User: The target is the type IV pilus biogenesis protein PilM from Bacillaceae. These are the two starting sequences.
Target: MAIRFLPGKKKHVNLIIKDHVIRYAELKSQRDLDLAKWDERFLPPGIIKDGKIQDYDTLALILEECVNGWKIKNRQVYFTVPDPFIVLRKLTIPGDVQEDEIKGYLYMELGTSIHLPFEEPVFDYHVLGANHQNSTEILLFAAPEEVVLEYTELFEDAKLRPAAADISSLALYRLYSSYFEEQQSEAIMLIQIDLISAVCSIFKSEILYL
Starting binder, a 68-residue minibinder: MEERYESPDGNTKRIIRKFPSGTYLLHYFYRTKSGSLMIVEAYARDKERLEIVLRLVEEIAKIWEELN

This is the structural model for those sequences.
Amino acid sequence: MAIRFLPGKKKHVNLIIKDHVIRYAELKSQRDLDLAKWDERFLPPGIIKDGKIQDYDTLALILEECVNGWKIKNRQVYFTVPDPFIVLRKLTIPGDVQEDEIKGYLYMELGTSIHLPFEEPVFDYHVLGANHQNSTEILLFAAPEEVVLEYTELFEDAKLRPAAADISSLALYRLYSSYFEEQQSEAIMLIQIDLISAVCSIFKSEILYL
Amino acid sequence: MEERYESPDGNTKRIIRKFPSGTYLLHYFYRTKSGSLMIVEAYARDKERLEIVLRLVEEIAKIWEELN
């Protein structure tokens, strides 16, 4: 499973599931942050806690109602992995590892030099900088496979086609980059405020702070 | 419903949308003189809460400008 930049040419739906709400949005134009459709459905308490599904059957039923009401059956879905499960890690890659070998290197280093709070990660990375001194710095993105698979199953049971899992802060940053056409910044502050939560993230060009 | 604002210098952009539920969605983008970015996505239950969030965001933008 890939966590990546996917400016889609296909007509896909963006889904967000939080403890209190299911939201969807469909882009009209990526360049202008122009939404064609958007809606939300509030969830009763106790169905999801800190991103962990507590009552799968009720959530599945509510999602099915949303899919029917929003008329998005059989659509491709890009969804966000709940933030509490996301691990971001800045790593330095040994200089003798080529760029096309980085993912294999990371796979081998999991459980040894790379310590994650879960046993079975799904992961991806972004190269922050490559220098001529045989050192590459990357940003590792990881989430528990179990969580990703559970949400994937939920979407499939609701007759959706889950195509990509994303990270909410990176998705927001990509929307900004499209909108401003900004390619490089010294520092970035992301603020996400919701009805029951607030998160502030600060990124420097070579460092991600959460 | 959607409202957009862009400052004359292009460094502040704001988009306000309203969900059918009545919830407001605010996207607020600010670029400091040094090129540092402030990006906000905020949900507010009603217009009064949205106004509070906007005031907060504008104050944070001032602080971000001073820090960068």
């Amino acid at each position: 499973m890939a966590i990546r930049f996917l400016p889609g040419k296909k007509k896909h739906v963006n889904l967000i599931i939080k403890d209190h709400v299911i939201r969807y949005a469909e882009l009209k134009s990526q360049r202008d942050l122009d939404l064609a459709k958007w809606d939300e459905r509030f969830l009763p308490p106790g169905i999801i806690k800190d991103g962990k599904i507590q009552d799968y059957d009720t959530l599945a039923l509510i999602l099915e109602e949303c899919v029917n009401g929003w008329k998005i059956k059989n659509r491709q879905v890009y969804f966000t992995v709940p933030d509490p499960f996301i691990v971001l890690r800045k790593l330095t890659i040994p200089g003798d590892v080529q760029e096309d070998e980085i993912k294999g290197y990371l796979y081998m280093e999991l459980g040894t030099s790379i310590h994650l709070p879960f046993e079975e990660p799904v992961f991806d990375y972004h190269v922050l900088g490559a220098n001529h001194q045989n050192s590459t710095e990357i940003l590792l993105f990881a989430a528990p496979e179990e969580v990703v698979l559970e949400y994937t199953e939920l979407f499939e049971d609701a007759k959706l086609r889950p195509a990509a899992a994303d990270i909410s802060s990176l998705a927001l940053y990509r929307l900004y980059s499209s909108y401003f056409e900004e390619q490089q910044s010294e520092a970035i502050m992301l603020i996400q405020i919701d009805l029951i939560s607030a998160v502030c993230s600060i990124f420097k060009s070579e460092i991600l702070y959460l | 419903m959607e409202e957009r604002y862009e400052s004359p210098d292009g460094n502040t952009k704001r988009i306000i949308r309203k969900f059918p539920s009545g919830t407001y969605l605010l996207h607020y983008f600010y670029r400091t003189k040094s090129g540092s970015l402030m990006i906000v996505e905020a949900y507010a239950r009603d217009k009064e809460r949205l106004e509070i969030v906007l005031r907060l965001v504008e104050e944070i933008a001032k602080i971000w400008e001073e820090l960068n």
The structures and binding effects discussed here are plausible, but all are computed and none has been measured. What happens in the variant with R17L and E41Y?

Advisor: Binder Arg17, on strand 2, hydrogen-bonds to the backbone of target Leu33 and lies against Leu35 and Trp38. Binder Glu41, on strand 4, touches target Leu172 while its backbone pairs with Ile191 and Ile193. Together the mutations are predicted to impair binding, so the starting design remains the best design so far. Leu17 keeps Leu35 and Trp38 but cannot make the side-chain hydrogen bond, and Tyr41 keeps Glu41's contacts. Lost polar contacts may explain the result, though the pair doesn't show which mutation matters.

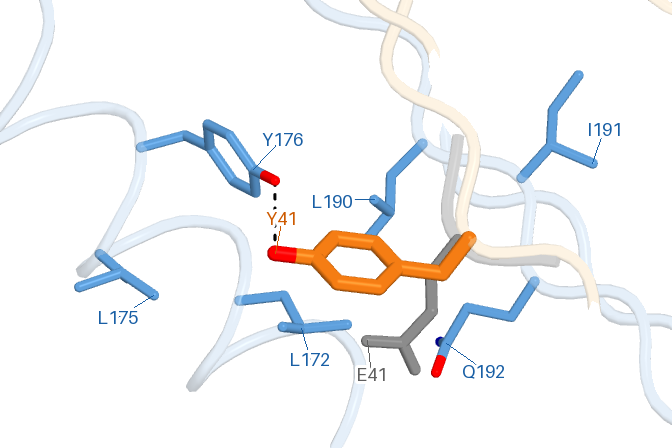
Binder E41Y near target Leu172, Ile191 and Gln192, with the old side chain gray, the new one orange and target residues blue. Throughout, dashed lines are the polar contacts of just the one model drawn; some don't hold up in repeat predictions, and the text doesn't count them.

User: Next, on the same design, F19M, T23W, M38V and I39F together?

Advisor: Phe19 covers target Trp38, Asp39 and Glu40, and Thr23 hydrogen-bonds to Glu40. On strand 4, Met38 meets target Met189, while Ile39 nestles among Leu172, Tyr176 and Leu190. This variant is predicted to impair binding badly, and it is dropped. Met19 loses Asp39, Trp23 swaps Glu40 for Phe42 and Leu195, and Val38 has only faint contact. Phe39 keeps its predecessor's neighbours. The lost hydrogen bond to Glu40 may contribute, but four changes at once hide the main cause.

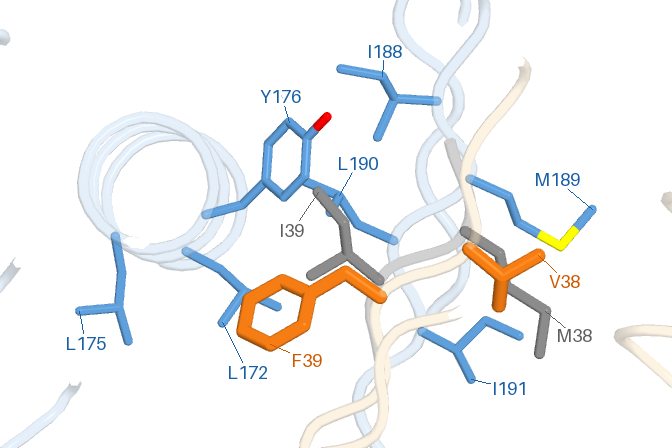
Binder I39F and M38V beside target Leu172, Tyr176, Met189 and Leu190.

User: What about F19K with W64V?

Advisor: Phe19 has the contacts just described. Trp64, on the binder's helix 1, covers target Ala187, Ile188 and Met189. The pair is predicted to impair binding, so the best design so far is unchanged. Lys19 forms a salt bridge with target Glu40 but also sits near the like-charged Arg23, and Val64 reaches only Met189. A likely reason is lost hydrophobic and aromatic contact, which one salt bridge may not repay.

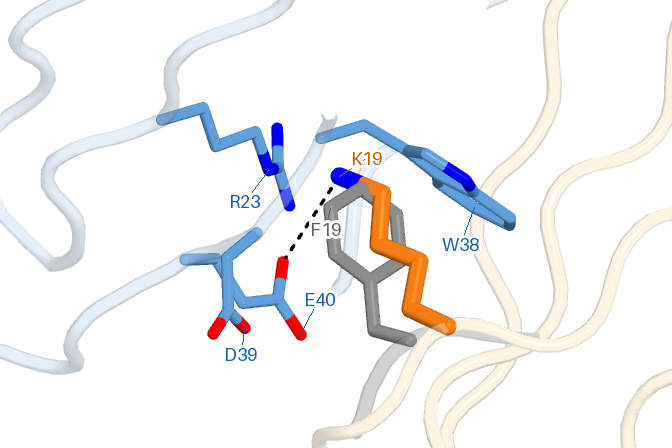
Binder F19K close to target Arg23, Trp38, Asp39 and Glu40.

User: And E2M?

Advisor: Glu2, on strand 1, lies near target Asp34, which carries the same negative charge. Replacing it is predicted to leave binding about the same, and the mutation isn't kept. Met2 only grazes target Asp32, Leu33 and Asp34. Removing the repulsion probably gains little when the new side chain makes so little contact.

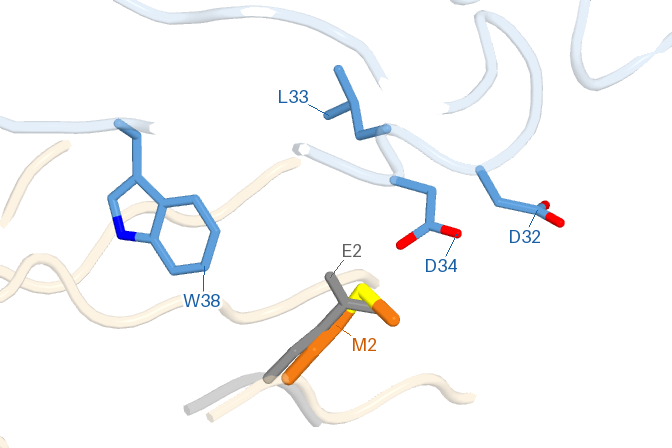
Binder E2M near target Asp32, Leu33 and Asp34.

User: Now H27F plus S36A?

Advisor: His27, on strand 3, has only marginal contact with target Leu33 and Leu172, while Ser36 rests against Ala187. This variant is predicted to improve binding and becomes the best design so far. Phe27 now sits firmly against target Leu172, and Ala36 still meets Ala187. A hydrophobic ring facing leucine is a reasonable explanation, although the two mutations aren't separated.

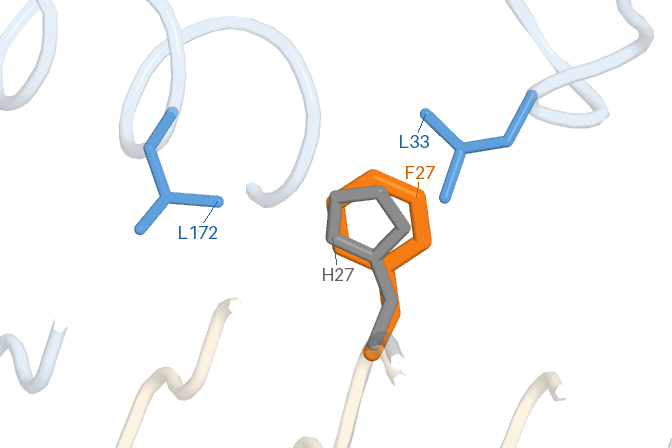
Binder H27F facing target Leu33 and Leu172.

User: On that new design, T23N, I39F, Y43I and W64H?

Advisor: Thr23 still hydrogen-bonds to target Glu40, and Trp64 still covers Ala187 to Met189. Ile39 now also touches Tyr173, and Tyr43 lies against Arg23 and Asp194. The combination is predicted to impair binding severely, so it is set aside. The model finds no reliable placement for this complex, so there are no new contacts to interpret and no way to single out a mutation.

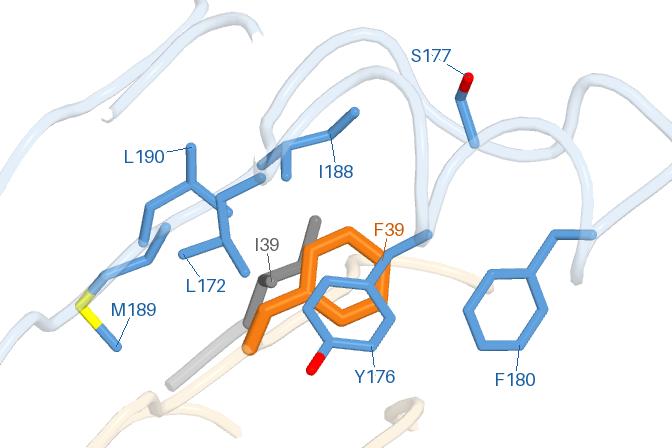
Binder I39F with target Leu172, Tyr176, Met189 and Leu190 around it.

User: I39R with Y43K?

Advisor: Both sit on strand 4, in the surroundings just described, and their backbones pair with the target strand. The variant is predicted to impair binding severely, and the best design so far stands. Again the modelled complex has no dependable arrangement. Placing a positive charge among Leu172, Tyr176 and Leu190 is a plausible problem, but Y43K could share the blame.

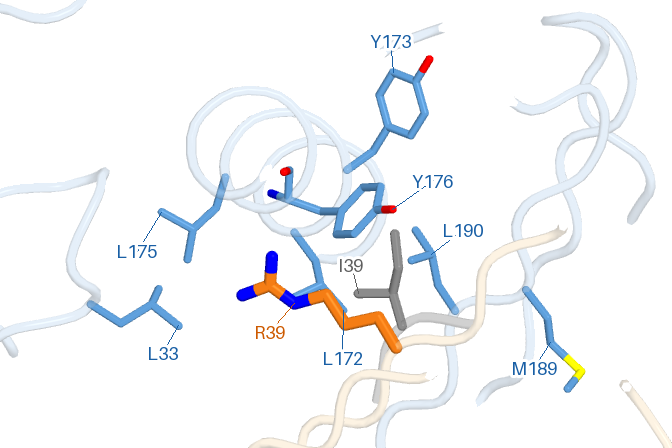
Binder I39R near target Leu172, Tyr173, Tyr176 and Leu190.

User: R4E and A42S?

Advisor: Arg4, on strand 1, hydrogen-bonds to the backbone of target Asp32 and to Tyr179. Ala42 rests against Ile193. Binding is predicted to be nearly unchanged, so neither mutation is adopted. Glu4 keeps only slight contact with Tyr179, while Ser42 still meets Ile193. The contacts don't explain why losing Arg4's hydrogen bonds costs so little here.

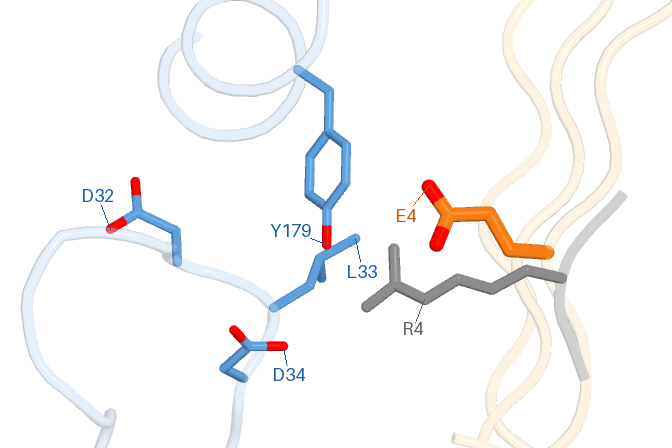
Binder R4E near target Asp32, Asp34 and Tyr179.

User: What does I39F do by itself?

Advisor: Ile39 touches target Leu172, Tyr173, Tyr176 and Leu190. Alone, the mutation is predicted to impair binding, so isoleucine stays. Phe39 keeps the backbone pairing with Met189 and Ile191 but loses Tyr173, and binder Phe27 loses its contact with Leu172. The larger ring probably fits this crowded spot less well.

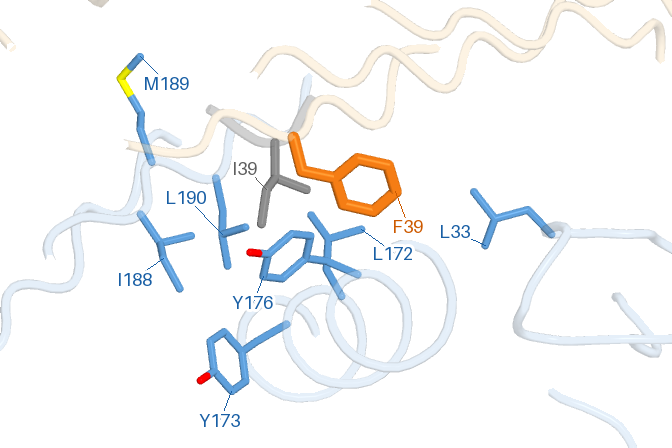
Binder I39F, tested alone, beside target Leu172, Tyr173, Tyr176 and Leu190.

User: K18R, F19Y, V40A and E41R?

Advisor: Lys18 makes a backbone hydrogen bond to target Trp38, and Phe19 covers Arg23, Trp38, Asp39 and Glu40. Val40 rests against Ile191; Glu41 meets Leu172 and hydrogen-bonds to Gln192. The set is predicted to impair binding and isn't carried forward. Arg18 and Tyr19 keep the old contacts. Ala40 almost loses Ile191, and Arg41 comes near the target's like-charged Lys18. Either change could hurt, but the variant can't tell them apart.

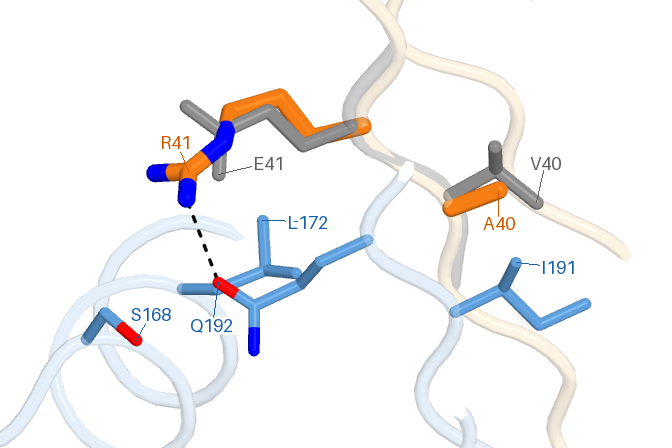
Binder E41R and V40A near target Leu172, Ile191 and Gln192.

User: F29Y?

Advisor: Phe29, on strand 3, sits among target Leu33, Tyr176, Tyr179 and Phe180. The mutation is predicted to impair binding, so phenylalanine remains. Tyr29 keeps Tyr176 and Phe180 but loses Leu33 and Tyr179. The added hydroxyl is probably unwelcome in such hydrophobic, aromatic company.

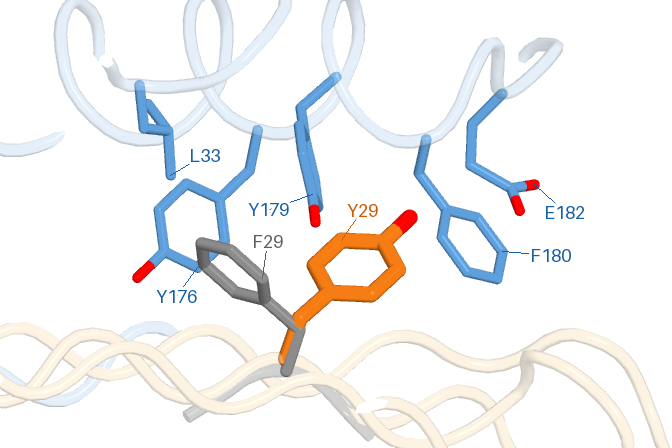
Binder F29Y among target Leu33, Tyr176, Tyr179 and Phe180.

User: I15M?

Advisor: Ile15, on strand 2, touches target Leu33 and Tyr179. Binding is predicted to stay about the same, and the mutation isn't kept. Met15 meets the same two residues, as might be expected when one hydrophobic side chain replaces another.

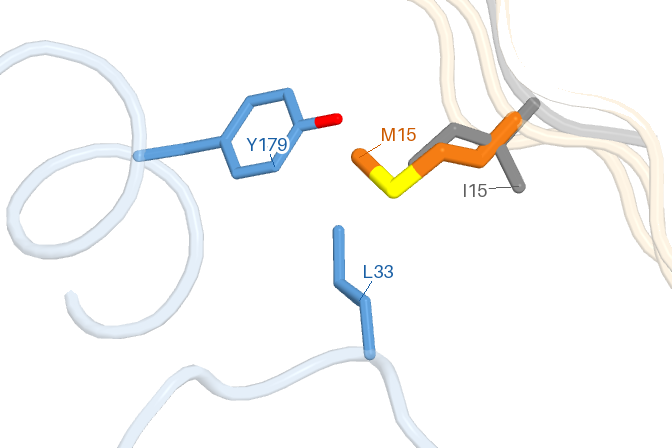
Binder I15M against target Leu33 and Tyr179.

User: K13R and F27I?

Advisor: Lys13 lies along target Tyr179 and Phe180, and Phe27 sits against Leu172. The pair is predicted to impair binding, leaving the best design so far in place. Arg13 keeps its neighbours and adds a hydrogen bond to the backbone of Tyr179, whereas Ile27 has no lasting contact with the target. Losing the aromatic ring at 27 is the likelier cause, though the mutations were not split.

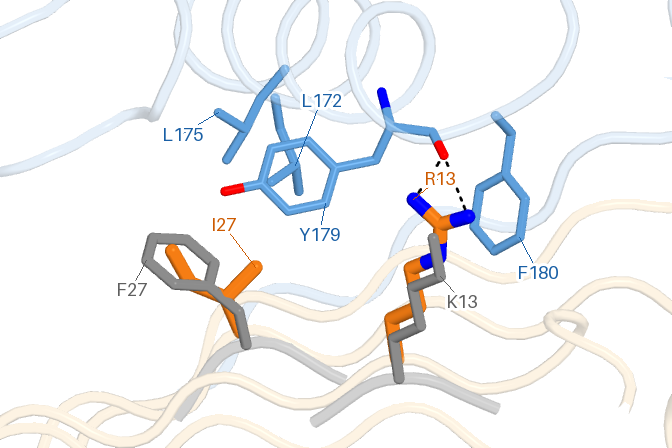
Binder K13R and F27I near target Leu172, Tyr179 and Phe180.

User: L37P?

Advisor: Leu37, on strand 4, touches target Tyr176, Ser185 and Ile188, with backbone hydrogen bonds to Ala187 and Met189. The mutation is predicted to improve binding, making this the new best design so far. Pro37 keeps Tyr176, Ile188 and the Met189 bond but gives up Ser185 and the Ala187 bond. Meanwhile, binder Phe29 gains Leu172 and Leu175. That extra hydrophobic contact may outweigh the losses, but the contacts alone don't settle it.

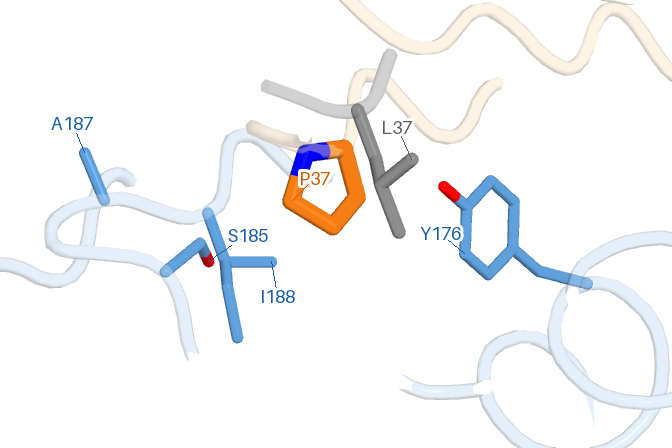
Binder L37P near target Tyr176, Ser185, Ala187 and Ile188.

User: On this one, T12V and R31K?

Advisor: Thr12 has only a fleeting contact with target Phe180, and Arg31 lies against the same residue. Binding is predicted to be about the same, so the pair isn't adopted. Val12 has no steady contact, and Lys31 still meets Phe180. Arg31 and Lys31 share a positive charge, which may be why the swap matters little.

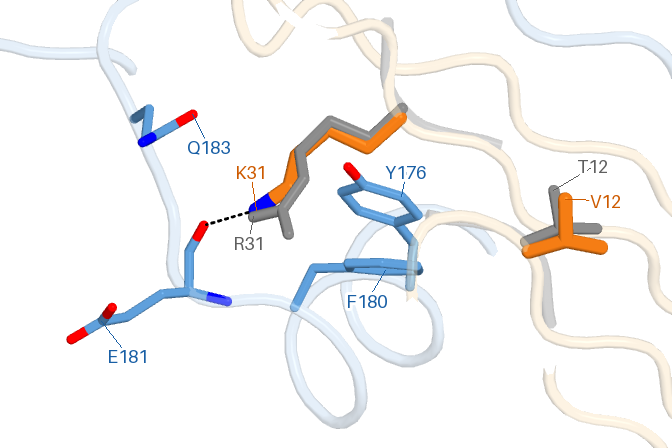
Binder R31K and T12V near target Phe180, Glu181 and Gln183.

User: F19H, F29M, Y30M and E41F?

Advisor: Phe19 and Glu41 have the contacts given earlier. Phe29 now touches target Leu172, Leu175, Tyr176 and Tyr179; Tyr30 only brushes Tyr176. The variant is predicted to impair binding greatly, and it is rejected. His19 retains only Trp38, Met29 loses both leucines, and Phe41 loses the hydrogen bond to Gln192. Met30 changes little. Lost aromatic contact at 19 and 29 may well contribute, but the shares are unknown.

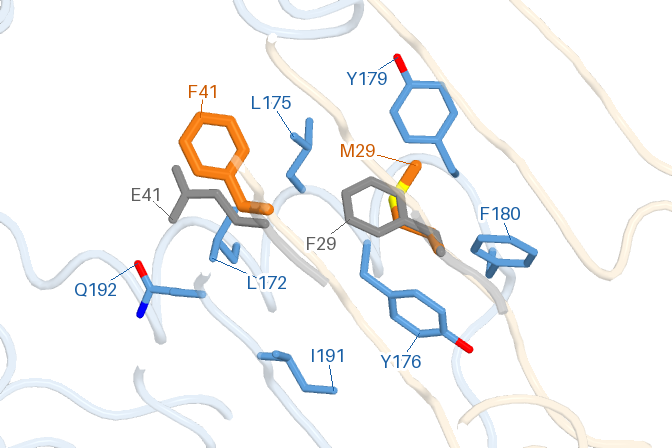
Binder F29M and E41F near target Leu172, Leu175, Tyr176 and Gln192.

User: R4K, K13V, R17L and F19Y?

Advisor: Arg4 hydrogen-bonds to target Tyr179 and the backbone of Asp32. Lys13 lies along Tyr179 and Phe180, Arg17 bonds to the backbone of Leu33, and Phe19 covers Arg23 and Trp38 to Glu40. The four together are predicted to improve binding, and all are carried forward in the new best design so far. Lys4 forms a salt bridge with Asp32, Val13 and Tyr19 keep the old contacts, and Leu17 makes only light contact. The salt bridge may help, but no single mutation can claim the gain.

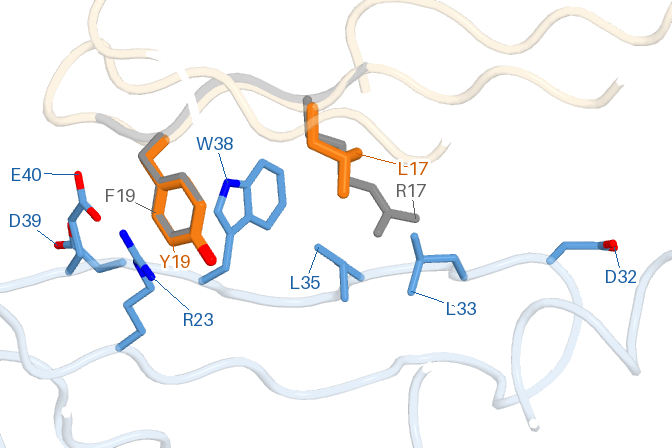
Binder F19Y and R17L near target Arg23, Leu33, Trp38 and Glu40.

User: And K4Q, P20A, I39K and R45D on top of that?

Advisor: Lys4 holds its salt bridge to target Asp32, Pro20 rests against Asp39, Ile39 sits among Leu172, Tyr173 and Tyr176, and Arg45 scarcely reaches Leu195. The set is predicted to impair binding severely, so it is discarded. No trustworthy arrangement emerges from the model. A charge at 39 and the loss of Lys4's charge are both plausible faults, but they can't be separated.

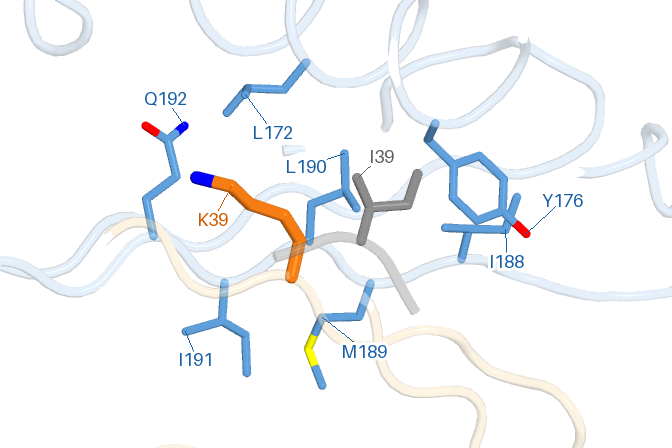
Binder I39K near target Leu172, Tyr176, Met189 and Leu190.

User: Which design is the overall best?

Advisor: It is the one carrying R4K, K13V, R17L, F19Y, H27F, S36A and L37P, predicted to bind far better than the start.
Final binder: MEEKYESPDGNTVRIILKYPSGTYLLFYFYRTKSGAPMIVEAYARDKERLEIVLRLVEEIAKIWEELN

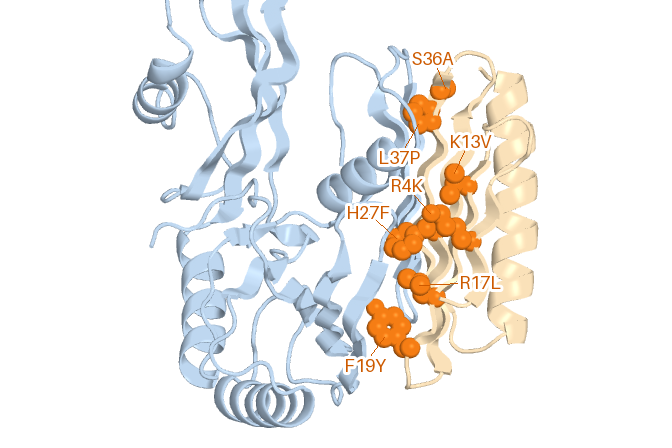
The whole final complex, with the target pale blue, the binder pale orange and the side chains that differ from the start shown as orange spheres.

User: So what does this target want from a binder?

Advisor: The predictions favor a hydrophobic centre on strands 3 and 4, facing target Leu172, Leu175, Tyr176 and Tyr179. Position 39 wants isoleucine: phenylalanine alone is predicted to be worse, and the variants with arginine or lysine there fare very badly. Position 29 favors phenylalanine over tyrosine, and 27 appears to want phenylalanine too. Proline suits 37, while the backbones of 39, 41 and 43 pair with the target strand.

Around that centre, position 19 seems to need an aromatic ring, Phe or Tyr, over Trp38, and Trp64 looks worth keeping over Ala187 to Met189. Thr23 is a sensible partner for Glu40, and Glu41 for Gln192; their replacements appear only in losing combinations. Lysine at 4 can pair with Asp32, though the variant with glutamate there is predicted to change little. Positions 2 and 15 tolerate the swaps tried. Above all, the predictions advise against putting charge at 39, extra bulk there, or polar groups at 29.